# Fitting a Minibinder to the Active Site of a Peroxiredoxin

A reactive cysteine lies at the heart of the binding site on thioredoxin-dependent peroxiredoxin, an enzyme that uses this residue to reduce peroxides.

The target sequence is: MEQKPIEVGEKAPHFTLPDEEGQPISLDDFLGKWIVLYFYPRDNTPGCTTEACEFTDALTQFEELDAVILGCSPDGADPHRKFIDKHQLKIKLLSDEDHRVMERYGAWGEKNMYGRKSMGVIRSTVLIDPAGKIAHHWRKACAAGHAMSVHKRLSALQAKG

The starting binder, 63 residues long, is: EPPPGMDRADFADEIIYLVYRMSDAQLEEFTIPNLEKMLAMVEEDRPEVRRRIKRAIRRKKAQ

This is the structural model for those sequences.
């Protein structure tokens, strides 16, 4: 069963989640900057690796737009550190082990594999503006090419205003 | 093979995530042909996931 979608213009749901070092990271820590918050199923899998590496490769371009990149999955801090070390990732990774933040962001929903239905992470991305409001939402994304699509959208949003 | 609109890497992620969440009994609810398709999508750098899928296949064949 899919979660109720978040809507552009609304205040982003609050979160405080541990990062890869176990430090609590909250939405409020980044107010004043744009936030790219993306949700992915699991560390060190092919699509999730592609996505994280592409965001890392584009990190300087996002920093030029005054944006931070946060990845979020159900993995704990230890798997996150290993994932970062293995692929030389430069983005911050957050642990939502009980998927409650994912539920609030619509990133937890029904999946269908060969007729078998289960609940799981929906690969998705939210842009949050410097005031903490949702500026854009990819409700379902593919991993390859996504980082540049996000950057293009962010650039366009900033050009308007 | 991947569903329409999903590339191979995204589909592999879905299979790997699913296998980590399912019990062995739940994995055995898939048909053997579908388990073989799932196995073909998981690269050798994930031997623990591959072993669970292979075990499910073997147990179903032994039934």
């Amino acid at each position: 069963m899919e979660q109720k979608p978040i809507e552009v213009g609304e205040k982003a749901p609050h979160f405080t989640l541990p990062d890869e070092e176990g430090q609590p990271i909250s939405l409020d820590d980044f107010l004043g900057k744009w936030i790219v918050l993306y949700f992915y199923p699991r560390d060190n899998t092919p699509g999730c690796t592609t996505e994280a590496c592409e965001f890392t490769d584009a990190l300087t371009q996002f920093e030029e737009l005054d944006a931070v990149i946060l990845g979020c999955s159900p993995d704990g801090a230890d798997p996150h550190r290993k994932f970062i070390d293995k692929h030389q990732l430069k983005i911050k990774l957050l642990s939502d082990e009980d998927h409650r933040v994912m539920e609030r962001y619509g990133a937890w929903g029904e999946k269908n594999m060969y007729g078998r239905k289960s609940m799981g992470v929906i690969r998705s991305t939210v842009l949050i503006d410097p005031a903490g409001k949702i500026a854009h939402h990819w409700r379902k994304a593919c991993a390859a090419g996504h980082a540049m699509s996000v950057h293009k959208r962010l650039s366009a949003l900033q050009a308007k205003g | 093979e991947p569903p329409p609109g999903m590339d191979r890497a995204d589909f592999a992620d879905e299979i790997i995530y699913l296998v980590y969440r399912m019990s062995d009994a739940q994995l055995e609810e898939f048909t053997i042909p579908n388990l073989e398709k799932m196995l073909a999508m998981v690269e050798e750098d994930r031997p623990e996931v591959r072993r669970r899928i292979k075990r499910a296949i073997r147990r179903k064949k032994a039934q």

The cysteine is the target's Cys48, near the beginning of a helix. The binder lays its first helix across this site, while its second and third helices face the target stretch from Met113 to Arg116. All structures and outcomes described here are computed, so they are plausible predictions that no measurement has confirmed.

Each trial mutates the best binder so far, called the reference, and is compared with it. Mutations are carried forward only when the variant becomes the new reference.

## The cysteine pocket and its rim

Trial 1 puts arginine in place of Asp7, glutamate in place of Asp13 and tyrosine in place of Phe30. Asp7, in a loop, grazes the target's Ala144, and Phe30, in another loop, rests on target Met113, Tyr114 and Arg116. From the first helix, Asp13 hydrogen-bonds to the target's Thr45 and the backbone of Gly47 and Cys48, and forms a salt bridge with Arg123.

After these mutations, the binder is predicted to lose affinity relative to the reference. No reliable bound arrangement emerges. Glutamate may be too long for the pocket, although any of the mutations could be responsible.

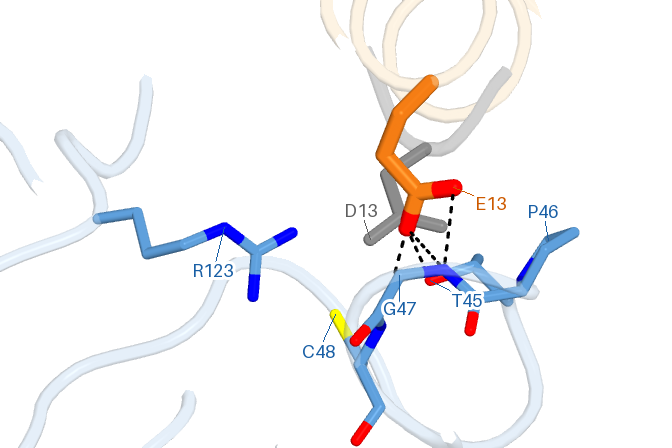
Glutamate (orange) in place of the binder's Asp13 (gray), with target Thr45, Pro46, Gly47, Cys48 and Arg123 in blue. Dashes in these pictures mark polar contacts in a single prediction; the text counts only contacts that most of the models share.

Trial 2 tests asparagine in place of the pocket residue Asp13, with phenylalanine in place of Tyr20, which lies against the target's Arg42 further along the first helix. This variant is expected to lose affinity for the target, and its placement is uncertain. Asparagine has the size of aspartate without the charge, so a lost salt bridge is a reasonable suspect, though it is not tested alone.

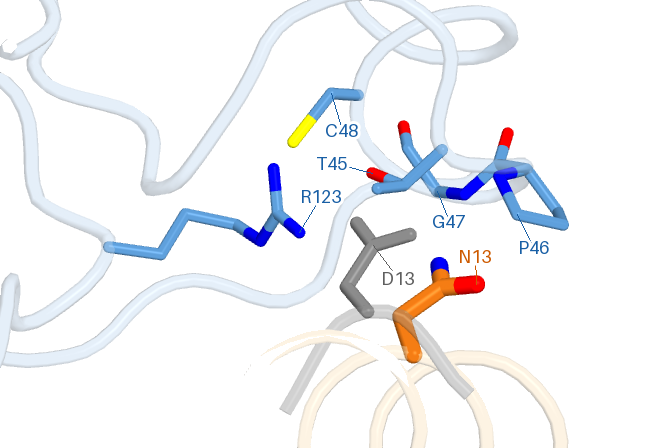
Asparagine in place of Asp13, beside target Thr45, Gly47, Cys48 and Arg123.

Trial 3 introduces phenylalanine in place of Arg46, a binder loop residue that only brushes the target's Asn44 and Thr45. Should it be adopted, the target is predicted to be held about as tightly. The ring settles on target Thr45 and Pro46, apparently adding too little to matter here.

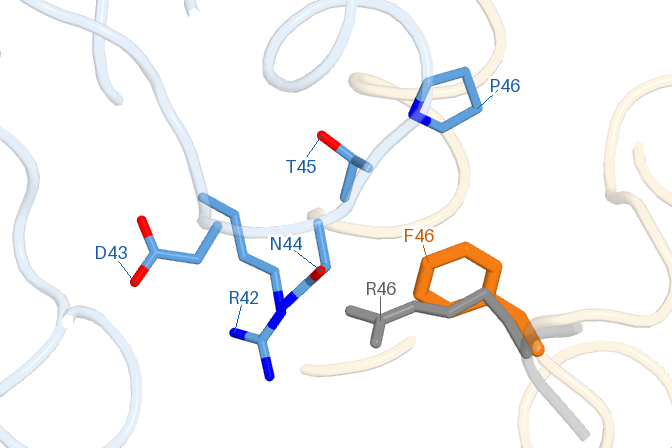
Phenylalanine in place of Arg46, beside target residues Arg42 through Pro46.

Trial 4 puts aspartate in place of Glu14, which reaches from the first helix to form a salt bridge with the target's Lys111. The mutation likely leaves predicted complex formation unaffected. The shorter acid still reaches the lysine, which may explain the tolerance, although the binder's Tyr17 loses touch with target Gly120.

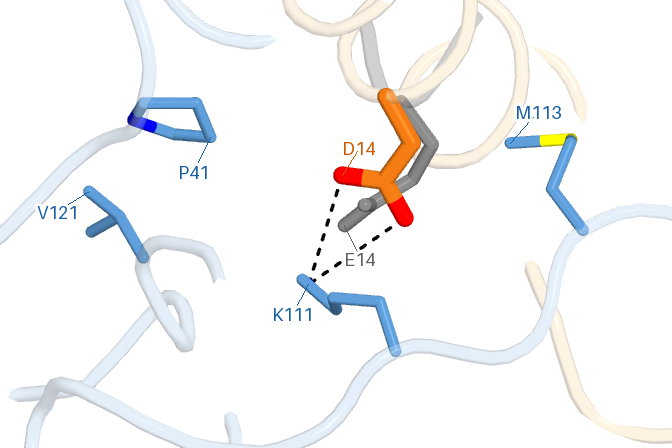
Aspartate in place of Glu14, with target Pro41, Lys111, Met113 and Val121.

Trial 5 tests proline in place of Asp7, the loop residue that hardly meets the target's Ala144. In its presence, modelled binding appears greatly enhanced, and the variant becomes the reference. Pro7 sits against the target's Cys142. Its nonpolar ring probably suits that surface better than a carboxylate does, and it may also stiffen the approach to the first helix.

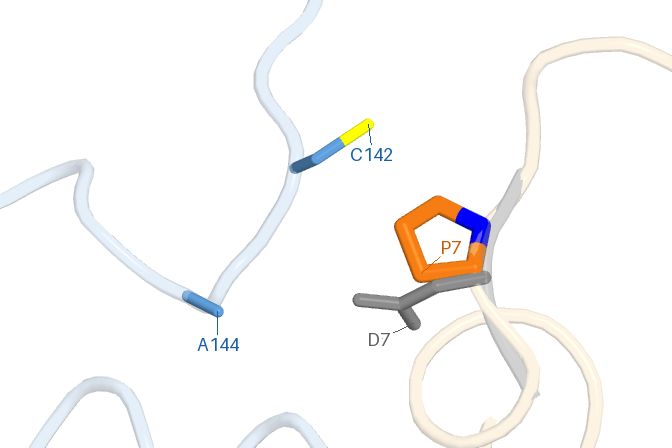
Proline in place of Asp7, near target Cys142 and Ala144.

Trial 6 combines tyrosine in place of Gly5, tyrosine in place of Asp13 and tryptophan in place of Tyr17. Gly5, in the opening loop, skims the target's Cys142, Asp13 occupies the pocket, and Tyr17, on the first helix, contacts target Pro41 and Gly120. For the complex, this is computed to be a strongly affinity-reducing change. The binder finds no well-defined position. Every replacement adds bulk, so crowding is plausible, but its source cannot be singled out.

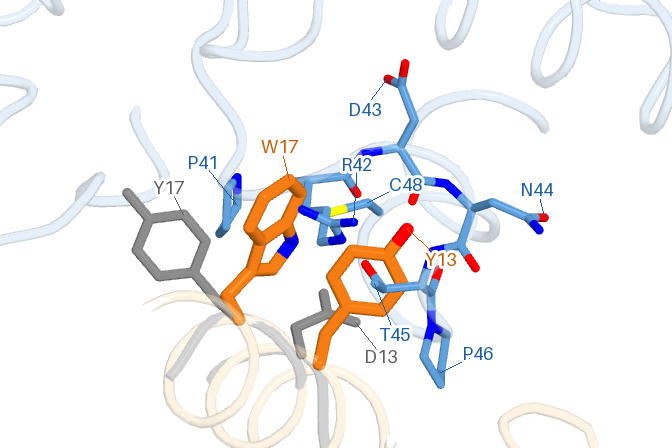
Tyrosine in place of Asp13 and tryptophan in place of Tyr17, laid onto the reference pose near target Pro41, Thr45 and Cys48.

Trial 7 returns to phenylalanine in place of Arg46, which in the Pro7 reference hydrogen-bonds to the backbone of the target's Asn44. After this mutation, the binder is expected to roughly match the reference in affinity. The ring leans on target Asn44 and Thr45, so the new packing may simply offset the lost hydrogen bond.

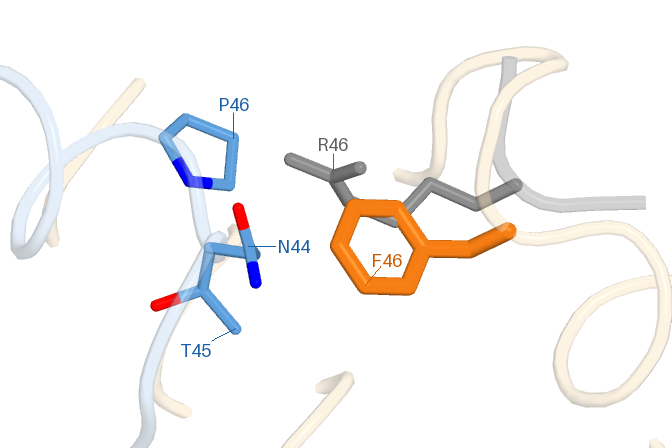
Phenylalanine in place of Arg46, with target Asn44, Thr45 and Pro46.

## Around the target's Arg123

Trial 8 puts tyrosine in place of Asp10, phenylalanine in place of Tyr20 and asparagine in place of Lys37. Asp10, on the first helix, pairs with the target's Arg123, touches Cys142 and hydrogen-bonds to the backbone of Ala143. Tyr20 meets target Arg42, and Lys37, on the third helix, meets target Tyr114.

The variant is predicted to lose a great deal of affinity. Phe20 and Asn37 keep their partners, while Tyr10 lies against target Gly47, Arg123 and Cys142 with neither the salt bridge nor the hydrogen bond. The binder's Ile15 and Phe30 also leave target Met113. The missing polar bonds are a likely cause, though the other mutations may contribute.

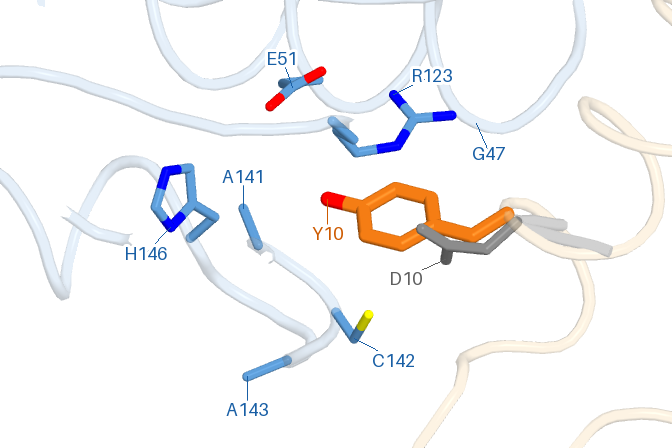
Tyrosine in place of Asp10, among target Gly47, Arg123, Cys142 and Ala143.

Trial 9 tests histidine in place of Asp13, which is bonded to the target's Thr45, Gly47, Cys48 and Arg123. Should it be adopted, the target is expected to be held far more weakly. No dependable pose results. A bulky, mostly neutral ring probably cannot stand in for a small anion between backbone amides and an arginine. A need for both short reach and negative charge would also fit the variants carrying glutamate, asparagine and tyrosine here.

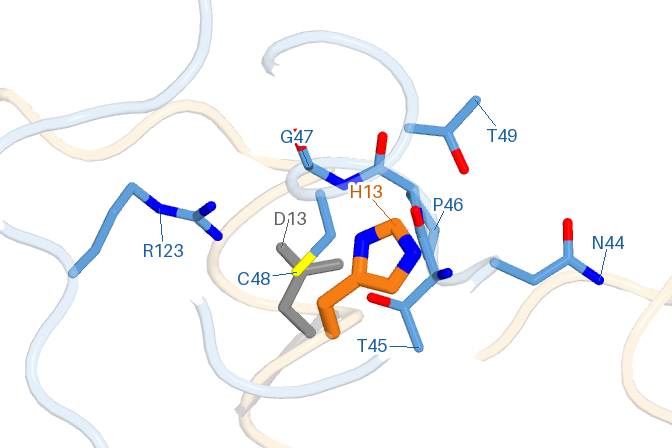
Histidine in place of Asp13, laid onto the reference pose near target Thr45, Gly47, Cys48 and Arg123.

Trial 10 pairs glutamate in place of Asp10 with aspartate in place of Glu14, altering the salt-bridge partners of the target's Arg123 and Lys111. In the prediction, the pair strongly disfavors complex formation. Asp14 keeps its bridge, whereas Glu10 holds the target's Ala143 backbone but loses Arg123. Several contacts elsewhere lapse, including that of Pro7 with target Cys142. Since Asp14 alone is neutral in trial 4, the extra length at position 10 is the probable cause.

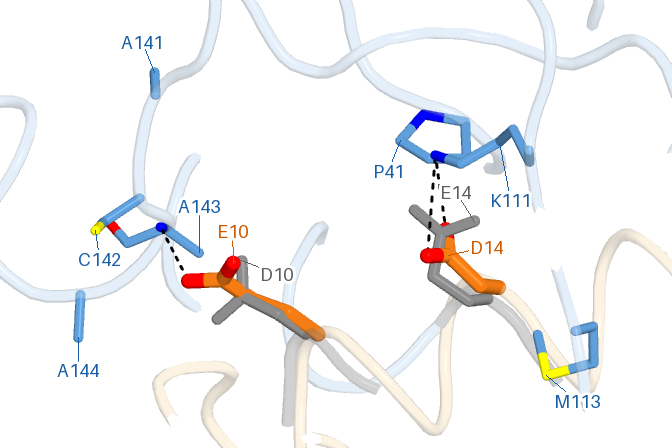
Glutamate in place of Asp10 and aspartate in place of Glu14, with target Lys111, Cys142 and Ala143.

## The Arg42 loop and the Tyr114 flank

Trial 11 introduces glutamate in place of Tyr20, whose ring rests on the target's Arg42. With this mutation, predicted binding appears enhanced, and Glu20 joins Pro7 in the reference. A salt bridge to Arg42 replaces the ring contact and likely accounts for the gain. The binder's Ala9 also gains a backbone hydrogen bond with target Gly47, and Asp13 nestles against target Cys48, although the binder's Arg46 now lies near the like charge of Arg42.

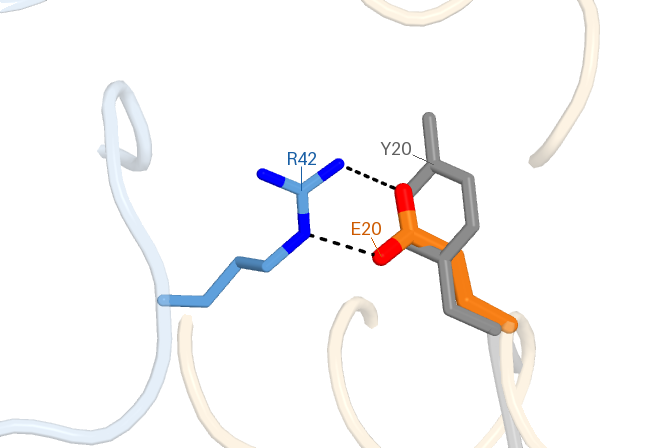
Glutamate in place of Tyr20, beside target Arg42.

Trial 12 puts threonine in place of Ile16, a first-helix residue lying against the target's Thr45. For the complex, this is modelled as an affinity-reducing change. Thr16 keeps the contact, but others shift, with the binder's Phe11 leaving target Met113 and its Met22 leaving target Arg116. The smaller, more polar side chain may cover the edge of the pocket less well.

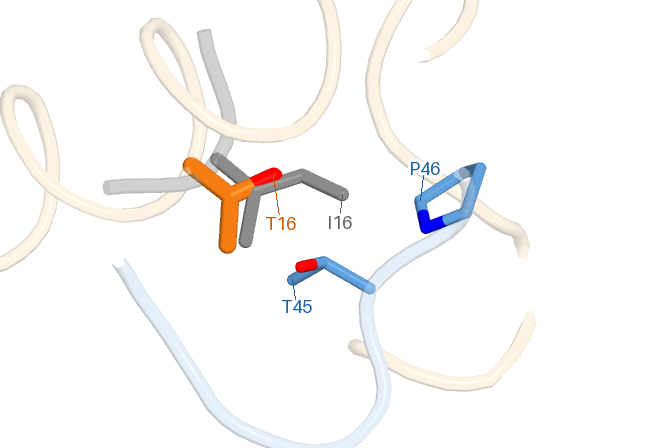
Threonine in place of Ile16, with target Thr45 and Pro46.

Trial 13 combines methionine in place of Ile15 with asparagine in place of Phe30. Both original residues touch the target's Met113, and Phe30 extends to its Tyr114 and Arg116. After these mutations, the binder shows a large predicted loss in affinity and cannot be placed with confidence. Removing the aromatic ring plausibly breaks up a hydrophobic cluster, though the methionine may share the blame.

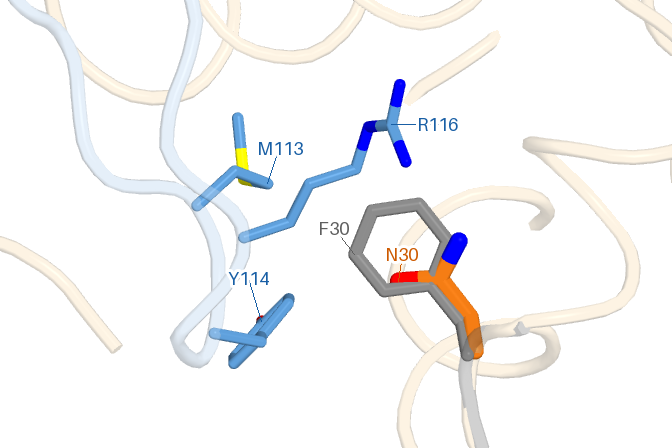
Asparagine in place of Phe30, laid onto the reference pose beside target Met113, Tyr114 and Arg116.

Trial 14 tests glutamate in place of Ala12, which meets the target's Pro46 from the first helix. The variant is expected to lose affinity. Glu12 still touches the proline, so the contacts offer no clear explanation. A charge beside that nonpolar ring may be poorly solvated.

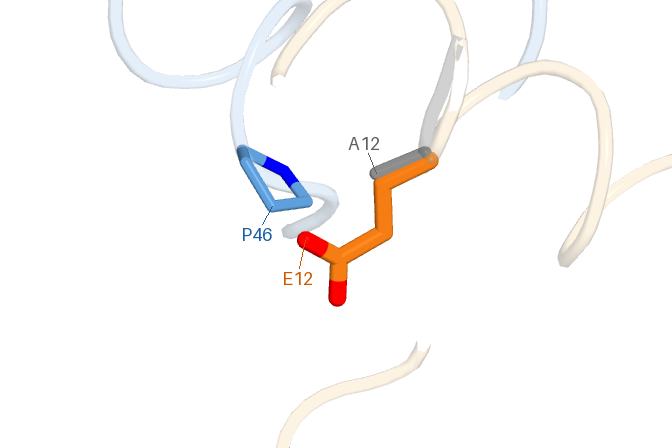
Glutamate in place of Ala12, next to target Pro46.

Trial 15 puts aspartate in place of Glu20, the salt-bridge partner of the target's Arg42. Should it be adopted, the target is predicted to be held about equally tightly. Asp20 preserves the bridge and lies against the arginine, suggesting that charge matters more than length at this position.

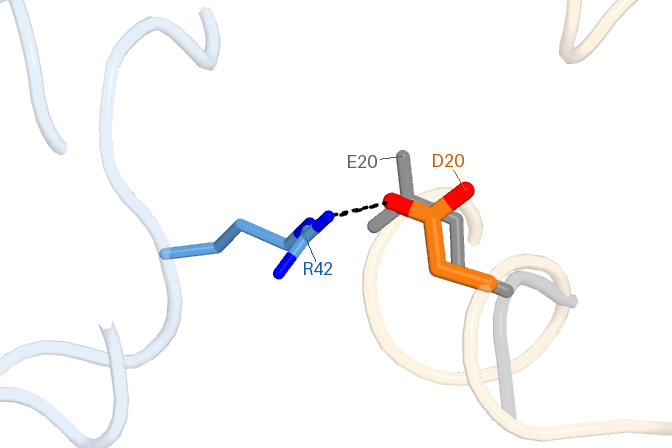
Aspartate in place of Glu20, beside target Arg42.

Trial 16 introduces leucine in place of Asn34, which contacts the target's Tyr114 from the third helix. The mutation is computed to disfavor complex formation strongly. Leu34 still meets the tyrosine, but the binder's Asp13, Ile15 and Gln26 lose their packing against target Cys48, Met113 and Arg116, respectively. The local contact does not explain so large an effect; leucine perhaps alters how the helices sit together.

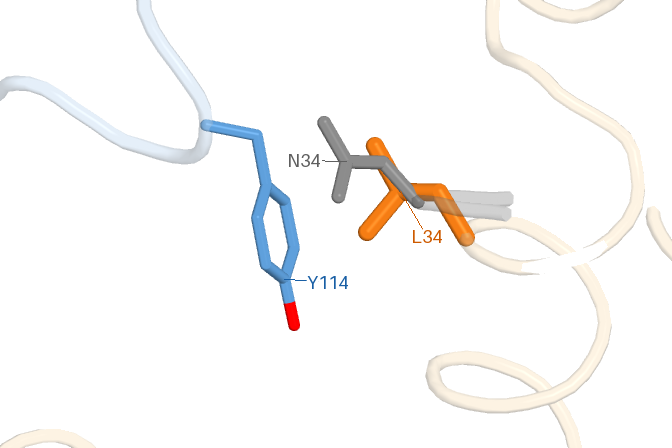
Leucine in place of Asn34, next to target Tyr114.

## The surfaces around the target's Pro41 and Pro46

Trial 17 pairs aspartate in place of Glu14 with phenylalanine in place of Tyr17. Glu14 bridges to the target's Lys111, and Tyr17 lies on target Pro41 and Gly120. In the presence of both mutations, modelled binding appears enhanced, and both enter the reference. Asp14 retains the bridge, while Phe17 keeps the tyrosine's contacts and adds target Trp108 and Val121. Given the earlier neutrality of Asp14, the gain probably comes from a ring that fits this nonpolar patch better without its hydroxyl.

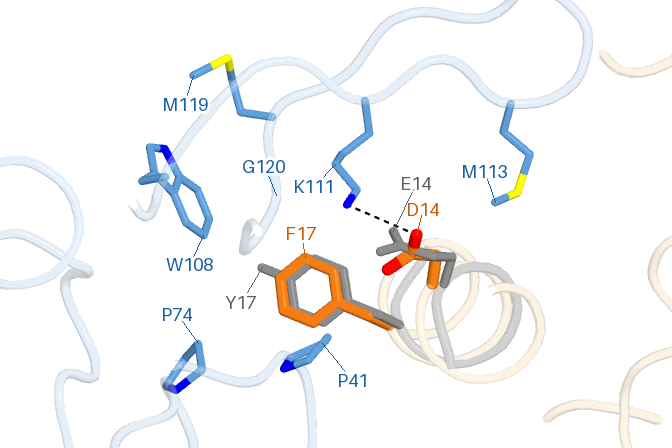
Phenylalanine in place of Tyr17 and aspartate in place of Glu14, with target Pro41, Trp108, Lys111 and Gly120.

Trial 18 changes the binder's loops, with glycine in place of Glu1, proline in place of Glu43 and phenylalanine in place of Arg46. Glu1 grazes the target's Tyr114, and Glu43 has no lasting target partner. Arg46 hydrogen-bonds to the backbone of target Asp43 and Asn44, close to the positive Arg42.

For the complex, this is predicted to be an affinity-enhancing change, and all three mutations are kept. Gly1 remains peripheral, Pro43 meets target Pro46, and Phe46 covers target Arg42, Asn44 and Thr45. The binder's Asp45 also gains a salt bridge with target Lys86. Added packing and relief of charge repulsion may both help, but no single mutation can be credited, and Phe46 alone is neutral in earlier references.

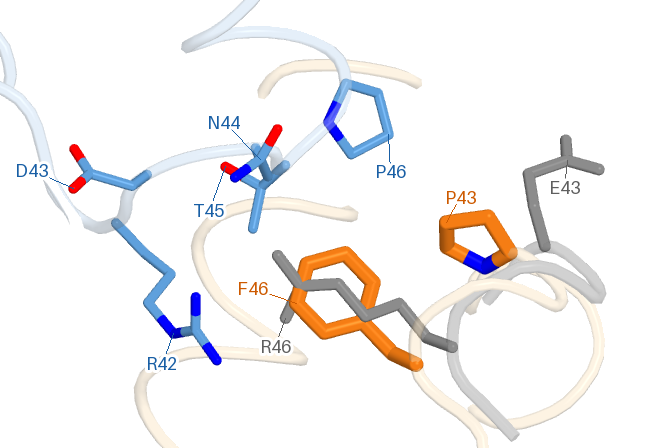
Phenylalanine in place of Arg46 and proline in place of Glu43, along target residues Arg42 through Pro46.

## The whole interface

The variant from trial 18 is the best overall, with predicted binding far stronger than that of the starting design. It carries Gly1, Pro7, Asp14, Phe17, Glu20, Pro43 and Phe46.

Its sequence is: GPPPGMPRADFADDIIFLVERMSDAQLEEFTIPNLEKMLAMVPEDFPEVRRRIKRAIRRKKAQ

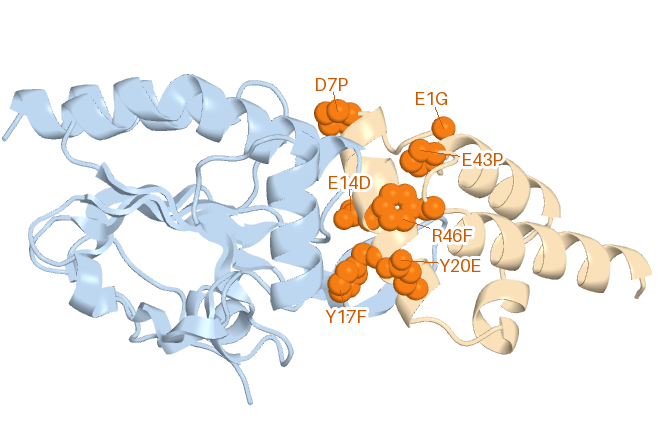
The final complex, with the target pale blue, the binder pale orange and side chains that differ from the start as orange spheres.

The predictions favor a binder anchored by short acids: Asp13 in the pocket at the target's Cys48, and Asp10 beside it, both paired with target Arg123. The outer salt bridges are more forgiving, accepting either aspartate or glutamate at binder position 14, facing target Lys111, and position 20, facing target Arg42.

Around these charges, the predictions favor close nonpolar packing. This means proline at binder position 7 against target Cys142, alanine at 12 against target Pro46, isoleucine at 16 against target Thr45, and phenylalanine at 17 in the target's Pro41 and Trp108 patch. The binder's Ile15, Phe30 and Asn34 are best retained along target Met113 and Tyr114, and its Pro43 and Phe46 are favored as part of a combination.

The changes to avoid are lengthening, enlarging or neutralizing the anchoring aspartates, placing glutamate at position 12 or threonine at 16, and probably removing the ring at 30. Greater hydrophobicity is no general remedy, since at position 34 the predictions strongly prefer asparagine to leucine.